# Fitting a minibinder to a cyclopropane fatty acid synthase

How does a small protein grip a surface where oily side chains sit among charged ones? Burying hydrocarbon pays, but taking water away from a charge costs energy unless a partner replaces it. That is the problem at this site on our target, a bacterial cyclopropane fatty acid synthase/methyltransferase.

Here is the target: MSRARTAPDNAPTMTEHPLQPDADPVTEEQMRAAWVGEMPSLTGRVEVREYDPGWPRLYEREAARLRGVLGERVLALDHVGSTAVPGLPAKPVIDIDLTLADSADEAAYLPLLEAAGYRLVVREPDWHEHRMFKGPDTNINLHVWTPGSPEAARHLIFRDWLRSTPEDRRRYGELKLALSEQDFAYVHEYNNAKAPLILEIYARALAAGGR

And here is our 77-residue starting binder: MKFEDVKKLIVEFYENPDGGRYMIFEVDGETFVIYPPPSFTEEDYEEFKKSFIKGFKGNPEAMIEILKSLTFYDVYK

Structure prediction before any mutation:
Amino acid sequence: MSRARTAPDNAPTMTEHPLQPDADPVTEEQMRAAWVGEMPSLTGRVEVREYDPGWPRLYEREAARLRGVLGERVLALDHVGSTAVPGLPAKPVIDIDLTLADSADEAAYLPLLEAAGYRLVVREPDWHEHRMFKGPDTNINLHVWTPGSPEAARHLIFRDWLRSTPEDRRRYGELKLALSEQDFAYVHEYNNAKAPLILEIYARALAAGGR
Amino acid sequence: MKFEDVKKLIVEFYENPDGGRYMIFEVDGETFVIYPPPSFTEEDYEEFKKSFIKGFKGNPEAMIEILKSLTFYDVYK
Repeated sequence: MSRARTAPDNAPTMTEHPLQPDADPVTEEQMRAAWVGEMPSLTGRVEVREYDPGWPRLYEREAARLRGVLGERVLALDHVGSTAVPGLPAKPVIDIDLTLADSADEAAYLPLLEAAGYRLVVREPDWHEHRMFKGPDTNINLHVWTPGSPEAARHLIFRDWLRSTPEDRRRYGELKLALSEQDFAYVHEYNNAKAPLILEIYARALAAGGR
Repeated sequence: MKFEDVKKLIVEFYENPDGGRYMIFEVDGETFVIYPPPSFTEEDYEEFKKSFIKGFKGNPEAMIEILKSLTFYDVYK
């Protein structure tokens, strides 16, 4: 009968592991450095809902607004994240990947998005020049990327795998629903508790030739 | 990056002094620690270990980037 081994004498402390945004003041300060304006509460219950077939319609509405606002600047728009996977329970937040010619050139697009009611909330120049906006009326995370972003490509790999793999979709949905019933002190604890299954899903998707 | 460029890959389950478990991934001088959910069975741990090692051998840079992406914002909802 196999059992978990006792931790090695030199095991890392909780404050040193990189998969979990550290809850101590230094780690929270680092998270705030990426955030533009008032950072939302990192505490509170994580809400996970059963799949809502209205989510693709909300995406389509936002995609149409974005194409209207940005015109030919839009090189790609994709519905990503769990709300893009039929049958998958998810937090009711629509994730959108928007590809522009150069996400670092905020002057080319930021005033247009702001005039349309979008608000820049995350700026990560050291992470694929990522920007994230909140929408004016739909609860969205609008992610902005430059063409060829490996992170945007991985979002599609994850989405497409779960769309085609009922067993992984079911297991991931059940895990999220179970976790949503827990009182995490911080939202990133919920994210970290999902990490093993997300990594396993990516490992299977990549082994199957996901690109 | 190829798997051979990563000097050390450890995927092991260890007990915390308080009775929980964690997994350590140590690659290219960086240490990653995951605390699995309480619902993981022994079968879940073994499937994760097998799948992660296979995926990491095939796509180590992608797996490292994915590990790093699981932090600040929750695109995976």

All structures and outcomes here are computed predictions, with nothing measured. Each round makes two substitutions in the best design so far, which we call the parent.

## Round 1: E65R and L70F

We begin in the binder's second helix. E65 forms a salt bridge with target R154 and touches target W127 and H128, while L70 rests against the target's A195, I198 and L199.

The variant is likely to bind far less avidly than the parent, and we keep the parent. No reliable complex emerges. Arginine may repel target R154, or phenylalanine may overfill the leucine's space, but we cannot separate the two.

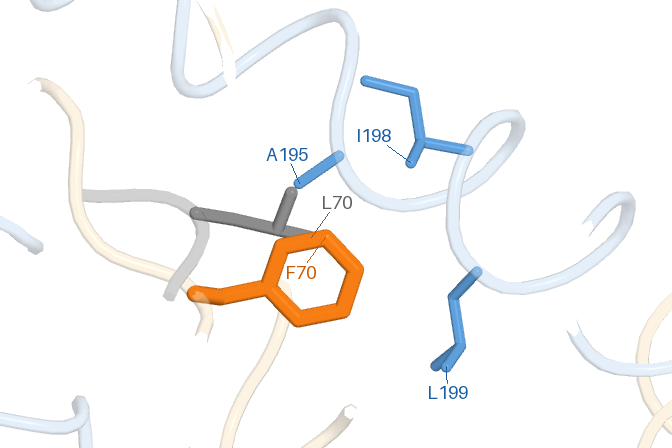
L70F beside target A195, I198 and L199, with the old side chain gray, the new one orange and target residues blue. In every panel, a dashed line is a polar contact in that particular model; some don't hold up in repeat predictions, and the text doesn't count them.

## Round 2: T71A and F72K

Further along that helix, T71 leans on target L19, and F72 grazes target E124.

The predicted consequence for complex formation is a gain, making this our new parent. K72 forms a salt bridge with target E124 and lies against target W127, while A71 has no lasting partner. The binder shifts, giving up salt bridges to target R171 and R204. Lysine plausibly suits an acid beside an aromatic ring, since it offers both charge and a hydrocarbon stem, though T71A may contribute too.

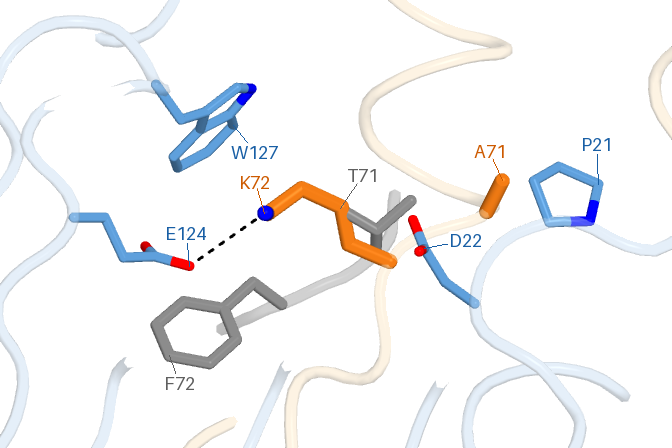
F72K and T71A near target P21, D22, E124 and W127, with the old binder superimposed on the new pose.

## Round 3: E47A and A71S

E47, in the binder's first helix, sits near another negative charge, target E200. Binder A71 has no regular contact.

With both substitutions in place, predicted binding is about the same, so the parent stays. A47 has no lasting contact, and S71 just brushes target V26. The binder moves, gaining some contacts but losing the bridge to target E124. Any relief from repulsion may be offset in that exchange.

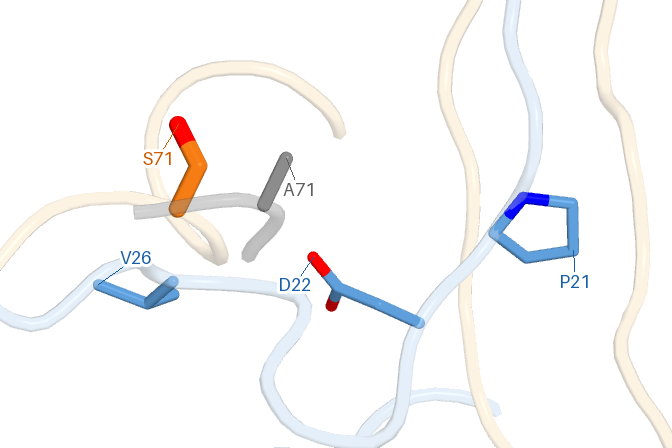
A71S with target P21, D22 and V26.

## Round 4: E65K and L67E

In the binder's second helix, E65 lies against target R154, and L67 against target L199.

This variant is expected to bind much less avidly, and we discard it. It finds no dependable placement. A positive charge beside arginine and a carboxylate against leucine are both plausible causes.

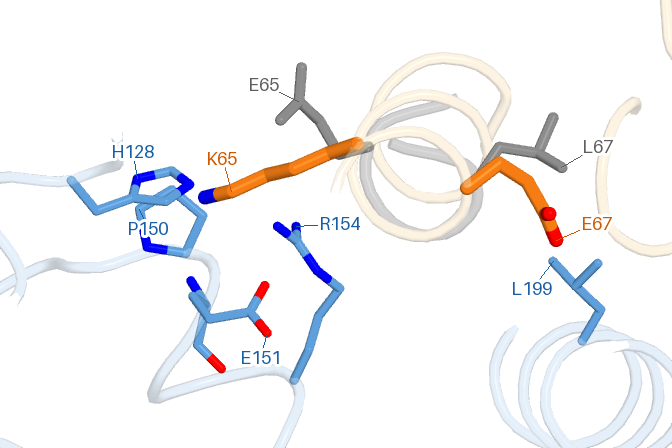
E65K and L67E mapped onto the parent's pose, near target H128, E151, R154 and L199.

## Round 5: P38R and V75I

Now we turn to the binder's loops. P38 skims target Q182, and V75 nestles against target W35.

For complex formation, the prediction is a loss, and the parent stands. The binder shifts, and neither new residue holds a contact. Perhaps proline's rigidity helps shape its loop, or the larger isoleucine fits poorly.

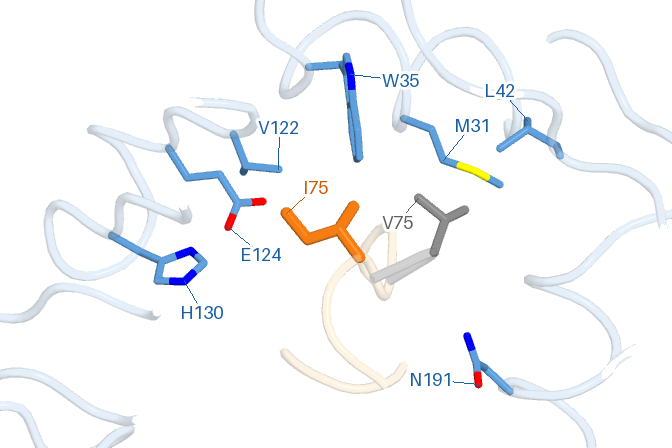
V75I among target residues including M31, W35, V122 and N191.

## Round 6: F52N and K72A

F52, in the binder's first helix, lightly touches target L199 and A203. Binder K72 engages target E124 and W127.

With these substitutions, modelled binding is far weaker, so neither is kept. There is no trustworthy complex to inspect. Alanine cannot make the salt bridge, and asparagine may disturb both the oily interface and the binder's own core.

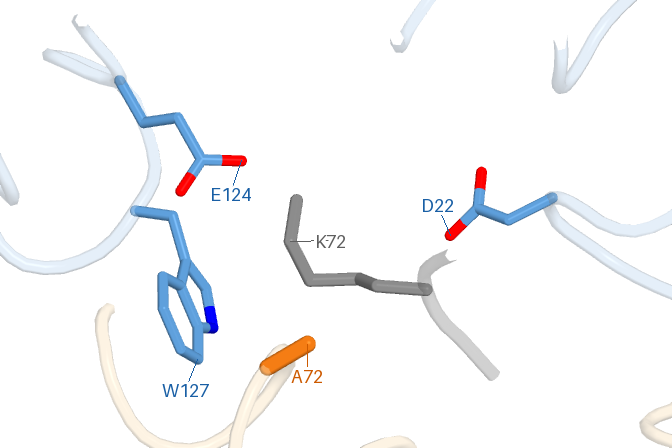
K72A placed on the parent's pose, beside target D22, E124 and W127.

## Round 7: E12W and F40Q

E12, on the binder's first strand, just reaches target R5. Binder loop residue F40 covers target P196.

The variant is likely to bind far less avidly, and we set it aside. Its position on the target is uncertain. Aromatic rings pair well with proline, so glutamine may be a poor replacement, although the bulky tryptophan could also be responsible.

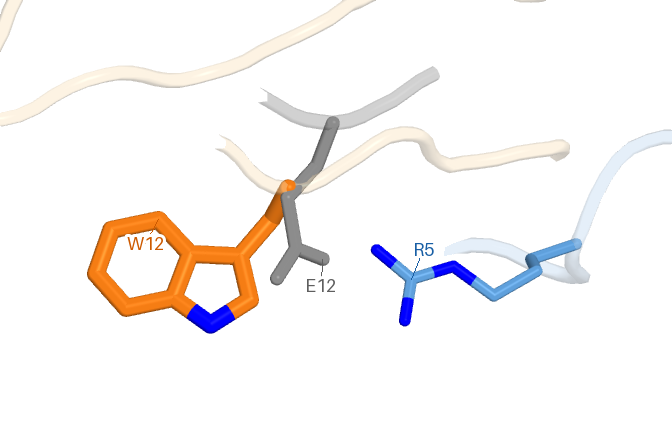
E12W overlaid on the parent's pose, next to target R5.

## Round 8: N16F and M63L

N16, on the binder's first strand, has no consistent partner. M63, in its second helix, spans target A203 and L206.

The computed effect on complex formation is a loss, leaving the parent in place. In a shifted pose, F16 picks up target P21, but L63 only grazes target L199. Branched leucine may lack methionine's reach.

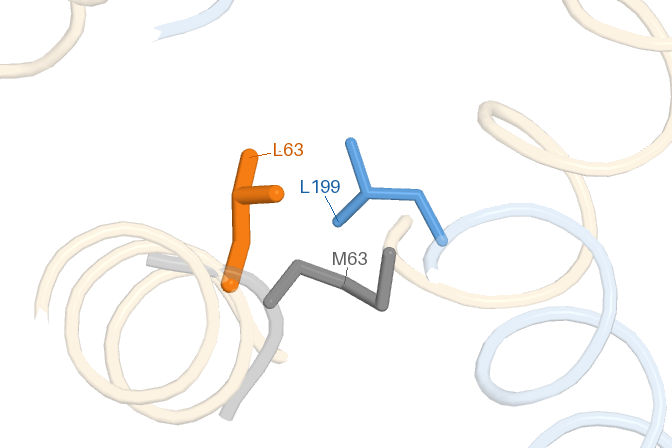
M63L and target L199, with the old binder aligned to the new pose.

## Round 9: Y73G and D74R

In the binder's tail, Y73 touches target T27, M31 and H188, and D74 makes a backbone hydrogen bond with target N191.

With this pair in place, predicted binding is stronger, and we have a new parent. The pose shifts, and R74 takes over from binder K72, bridging to target E124 and lying against target W127. G73 only brushes target N191 and N192. Glycine's flexibility may help arginine into position, but neither substitution is tested alone.

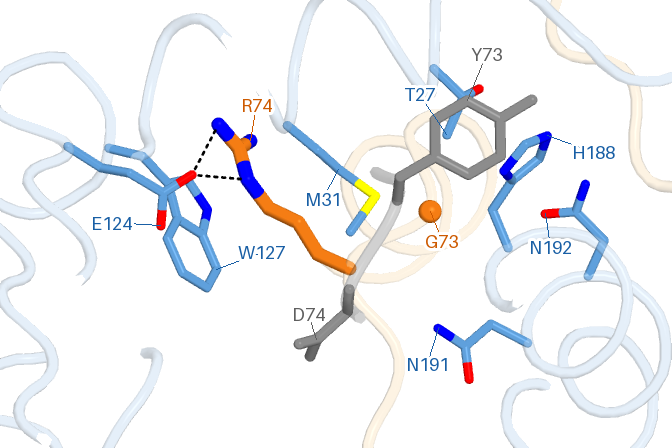
Y73G and D74R with target T27, M31, E124, W127, H188, N191 and N192.

## Round 10: F40H and R74G

Binder F40 sits on target P196, while binder R74 holds target E124 and W127.

We expect this variant to bind far less avidly, so the parent remains. The binder moves, leaving H40 scarcely touching target P196, and G74 in faint contact with target D95 and H143. Weakening a nonpolar contact while deleting a salt bridge probably explains the drop.

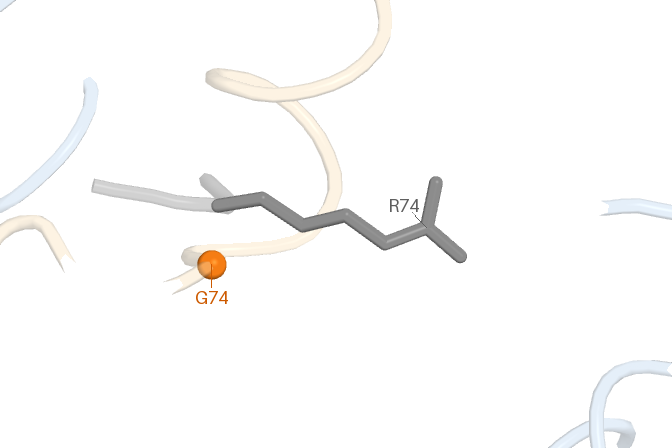
R74G with the old binder fitted onto the new pose, and no target residue near enough to draw.

## Round 11: Y35I and F48Y

Binder loop residue Y35 lightly contacts target Q20, N192, A193 and P196. F48, in the first helix, presses on target P196, L199 and E200.

The predicted result for complex formation is a large loss, and we drop both. Y48 keeps those neighbors and adds a hydrogen bond to the backbone of target P196, which I35 only skims. Yet the binder shifts and loses hydrogen bonds to target W127, R204 and L206. Making room for the hydroxyl may cost more than its bond returns, or the ring of binder Y35 may be missed.

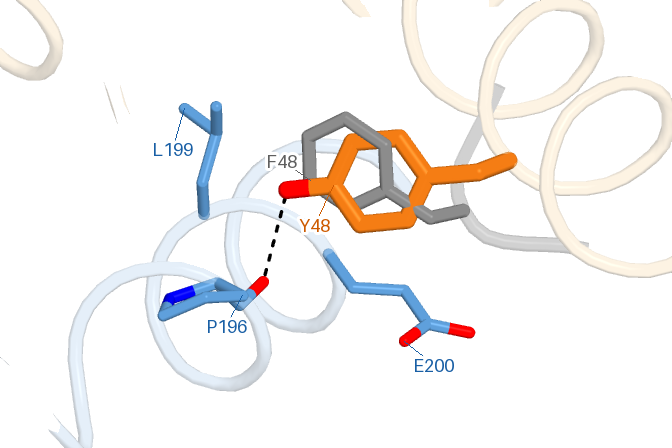
F48Y against target P196, L199 and E200.

## Round 12: E47T and K77F

In this parent, binder E47 bridges to target R204 but remains close to target E200. K77, the binder's last residue, loosely touches target G81, S82, Y172 and K194.

With the pair installed, modelled binding is stronger, and the variant becomes the parent. F77 settles against target G81 and H155, with backbone hydrogen bonds to target Y172 and K194. T47 makes only glancing contacts, shedding both an attraction and a repulsion. The ring plausibly anchors the tail, though threonine may share the credit.

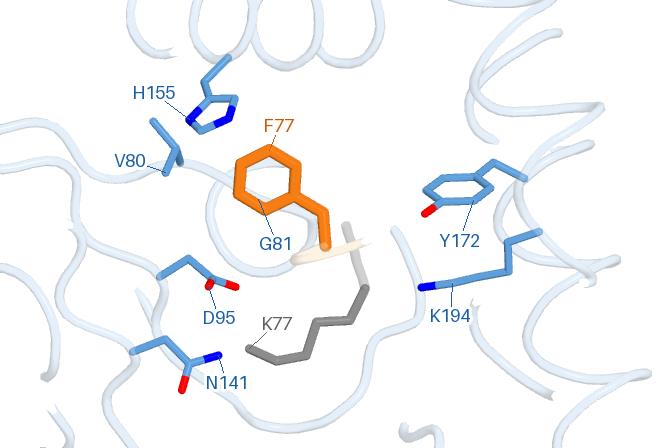
K77F among target residues including G81, H155, Y172 and K194.

## Round 13: Y14F and I34F

On the binder's strands, Y14 hydrogen-bonds to target R3 and touches target A7, P8 and H17, while I34 meets target A195 and P196.

The variant is likely to bind about as well as the parent, which we retain. F14 loses its hold, and F34 keeps the isoleucine's partners. Binder Y35 gains a backbone hydrogen bond with target N192, while binder F40 leaves target P196. This suggests that contacts with the target's N-terminal stretch add little.

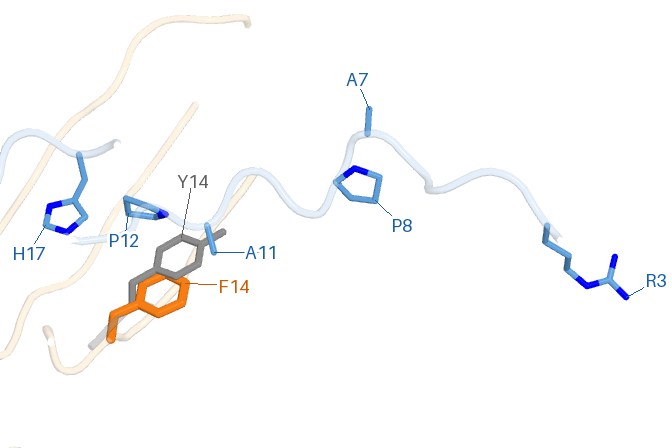
Y14F near target R3, A7, P8 and H17.

## Round 14: I66Y and A71Y

Back in the binder's second helix, I66 is tucked among target R154, L199 and Y202. Binder A71 has no settled contact.

The computed consequence for complex formation is a large loss, so we stay with the parent. No convincing arrangement appears. Tyrosine may be too large for the isoleucine's niche, though the second tyrosine could also interfere.

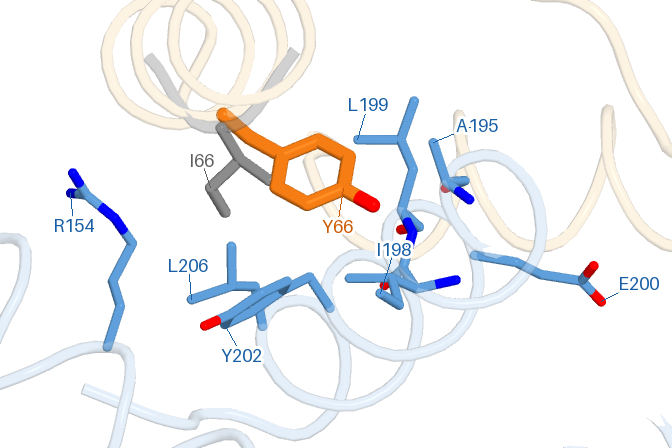
I66Y set on the parent's pose, amid target residues including R154, I198, L199 and Y202.

## Round 15: P37A and G73M

Binder loop residue P37 contacts target L175, A193 and P196. In the tail, G73 grazes target N192.

With these in place, predicted binding is weaker, and the parent holds. A37 retains only target A193. M73 reaches target V26 and H188, but the binder shifts and its L70 leaves target A195. The loop may need proline's shape, or the tail glycine's freedom.

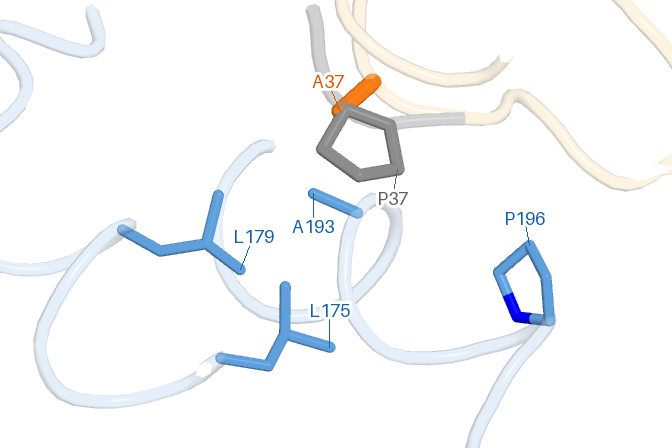
P37A with target L175, L179, A193 and P196.

## Round 16: F40W and E65L

Binder F40 rests on target P196, and binder E65 now only brushes target R154.

This variant is expected to bind less avidly, and it is not kept. W40 still covers target P196, while L65 skims target P150. The pose changes, separating binder I66 from target L199 and binder L70 from target A195. The larger ring may displace the binder, or leucine may suit its charged surroundings poorly.

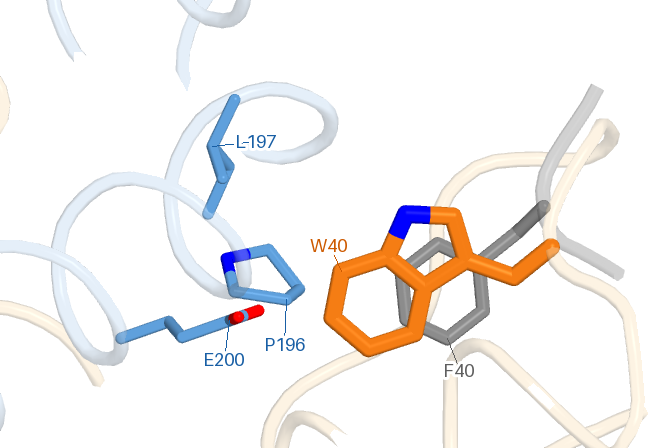
F40W beside target P196, L197 and E200.

## What this target wants

The best design comes from round 12. It carries E47T, T71A, F72K, Y73G, D74R and K77F, and is predicted to bind far better than the start, with a confidently modelled interface.

Here is its sequence: MKFEDVKKLIVEFYENPDGGRYMIFEVDGETFVIYPPPSFTEEDYETFKKSFIKGFKGNPEAMIEILKSLAKGRVYF

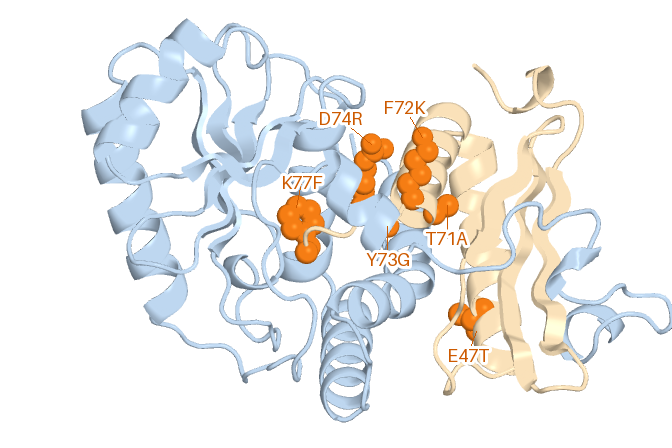
The final complex, with the target pale blue, the binder pale orange and side chains that differ from the start as orange spheres.

So what do the predictions favor? Because every substitution has a companion, preferences at single positions remain inferences.

First, they favor a closely fitted nonpolar face over the target helix from A195 to L206. The binder supplies proline at 37, phenylalanines at 40, 48 and 52, methionine at 63, and branched aliphatic side chains at 66, 67 and 70.

Second, they favor an anchored binder tail: flexible glycine at 73, a positive side chain such as R74 reaching target E124 and W127, and an aromatic ring at 77 against target G81 and H155. Binder Y76 adds a hydrogen bond to target E124.

Binder positions 14, 34 and 47 appear more forgiving. The predictions argue against a positive charge at binder 65 near target R154, against leaving target E124 without a positive partner, and against adding polarity or bulk to that fitted face. A new contact is not enough if the rest of the binder slips to make it.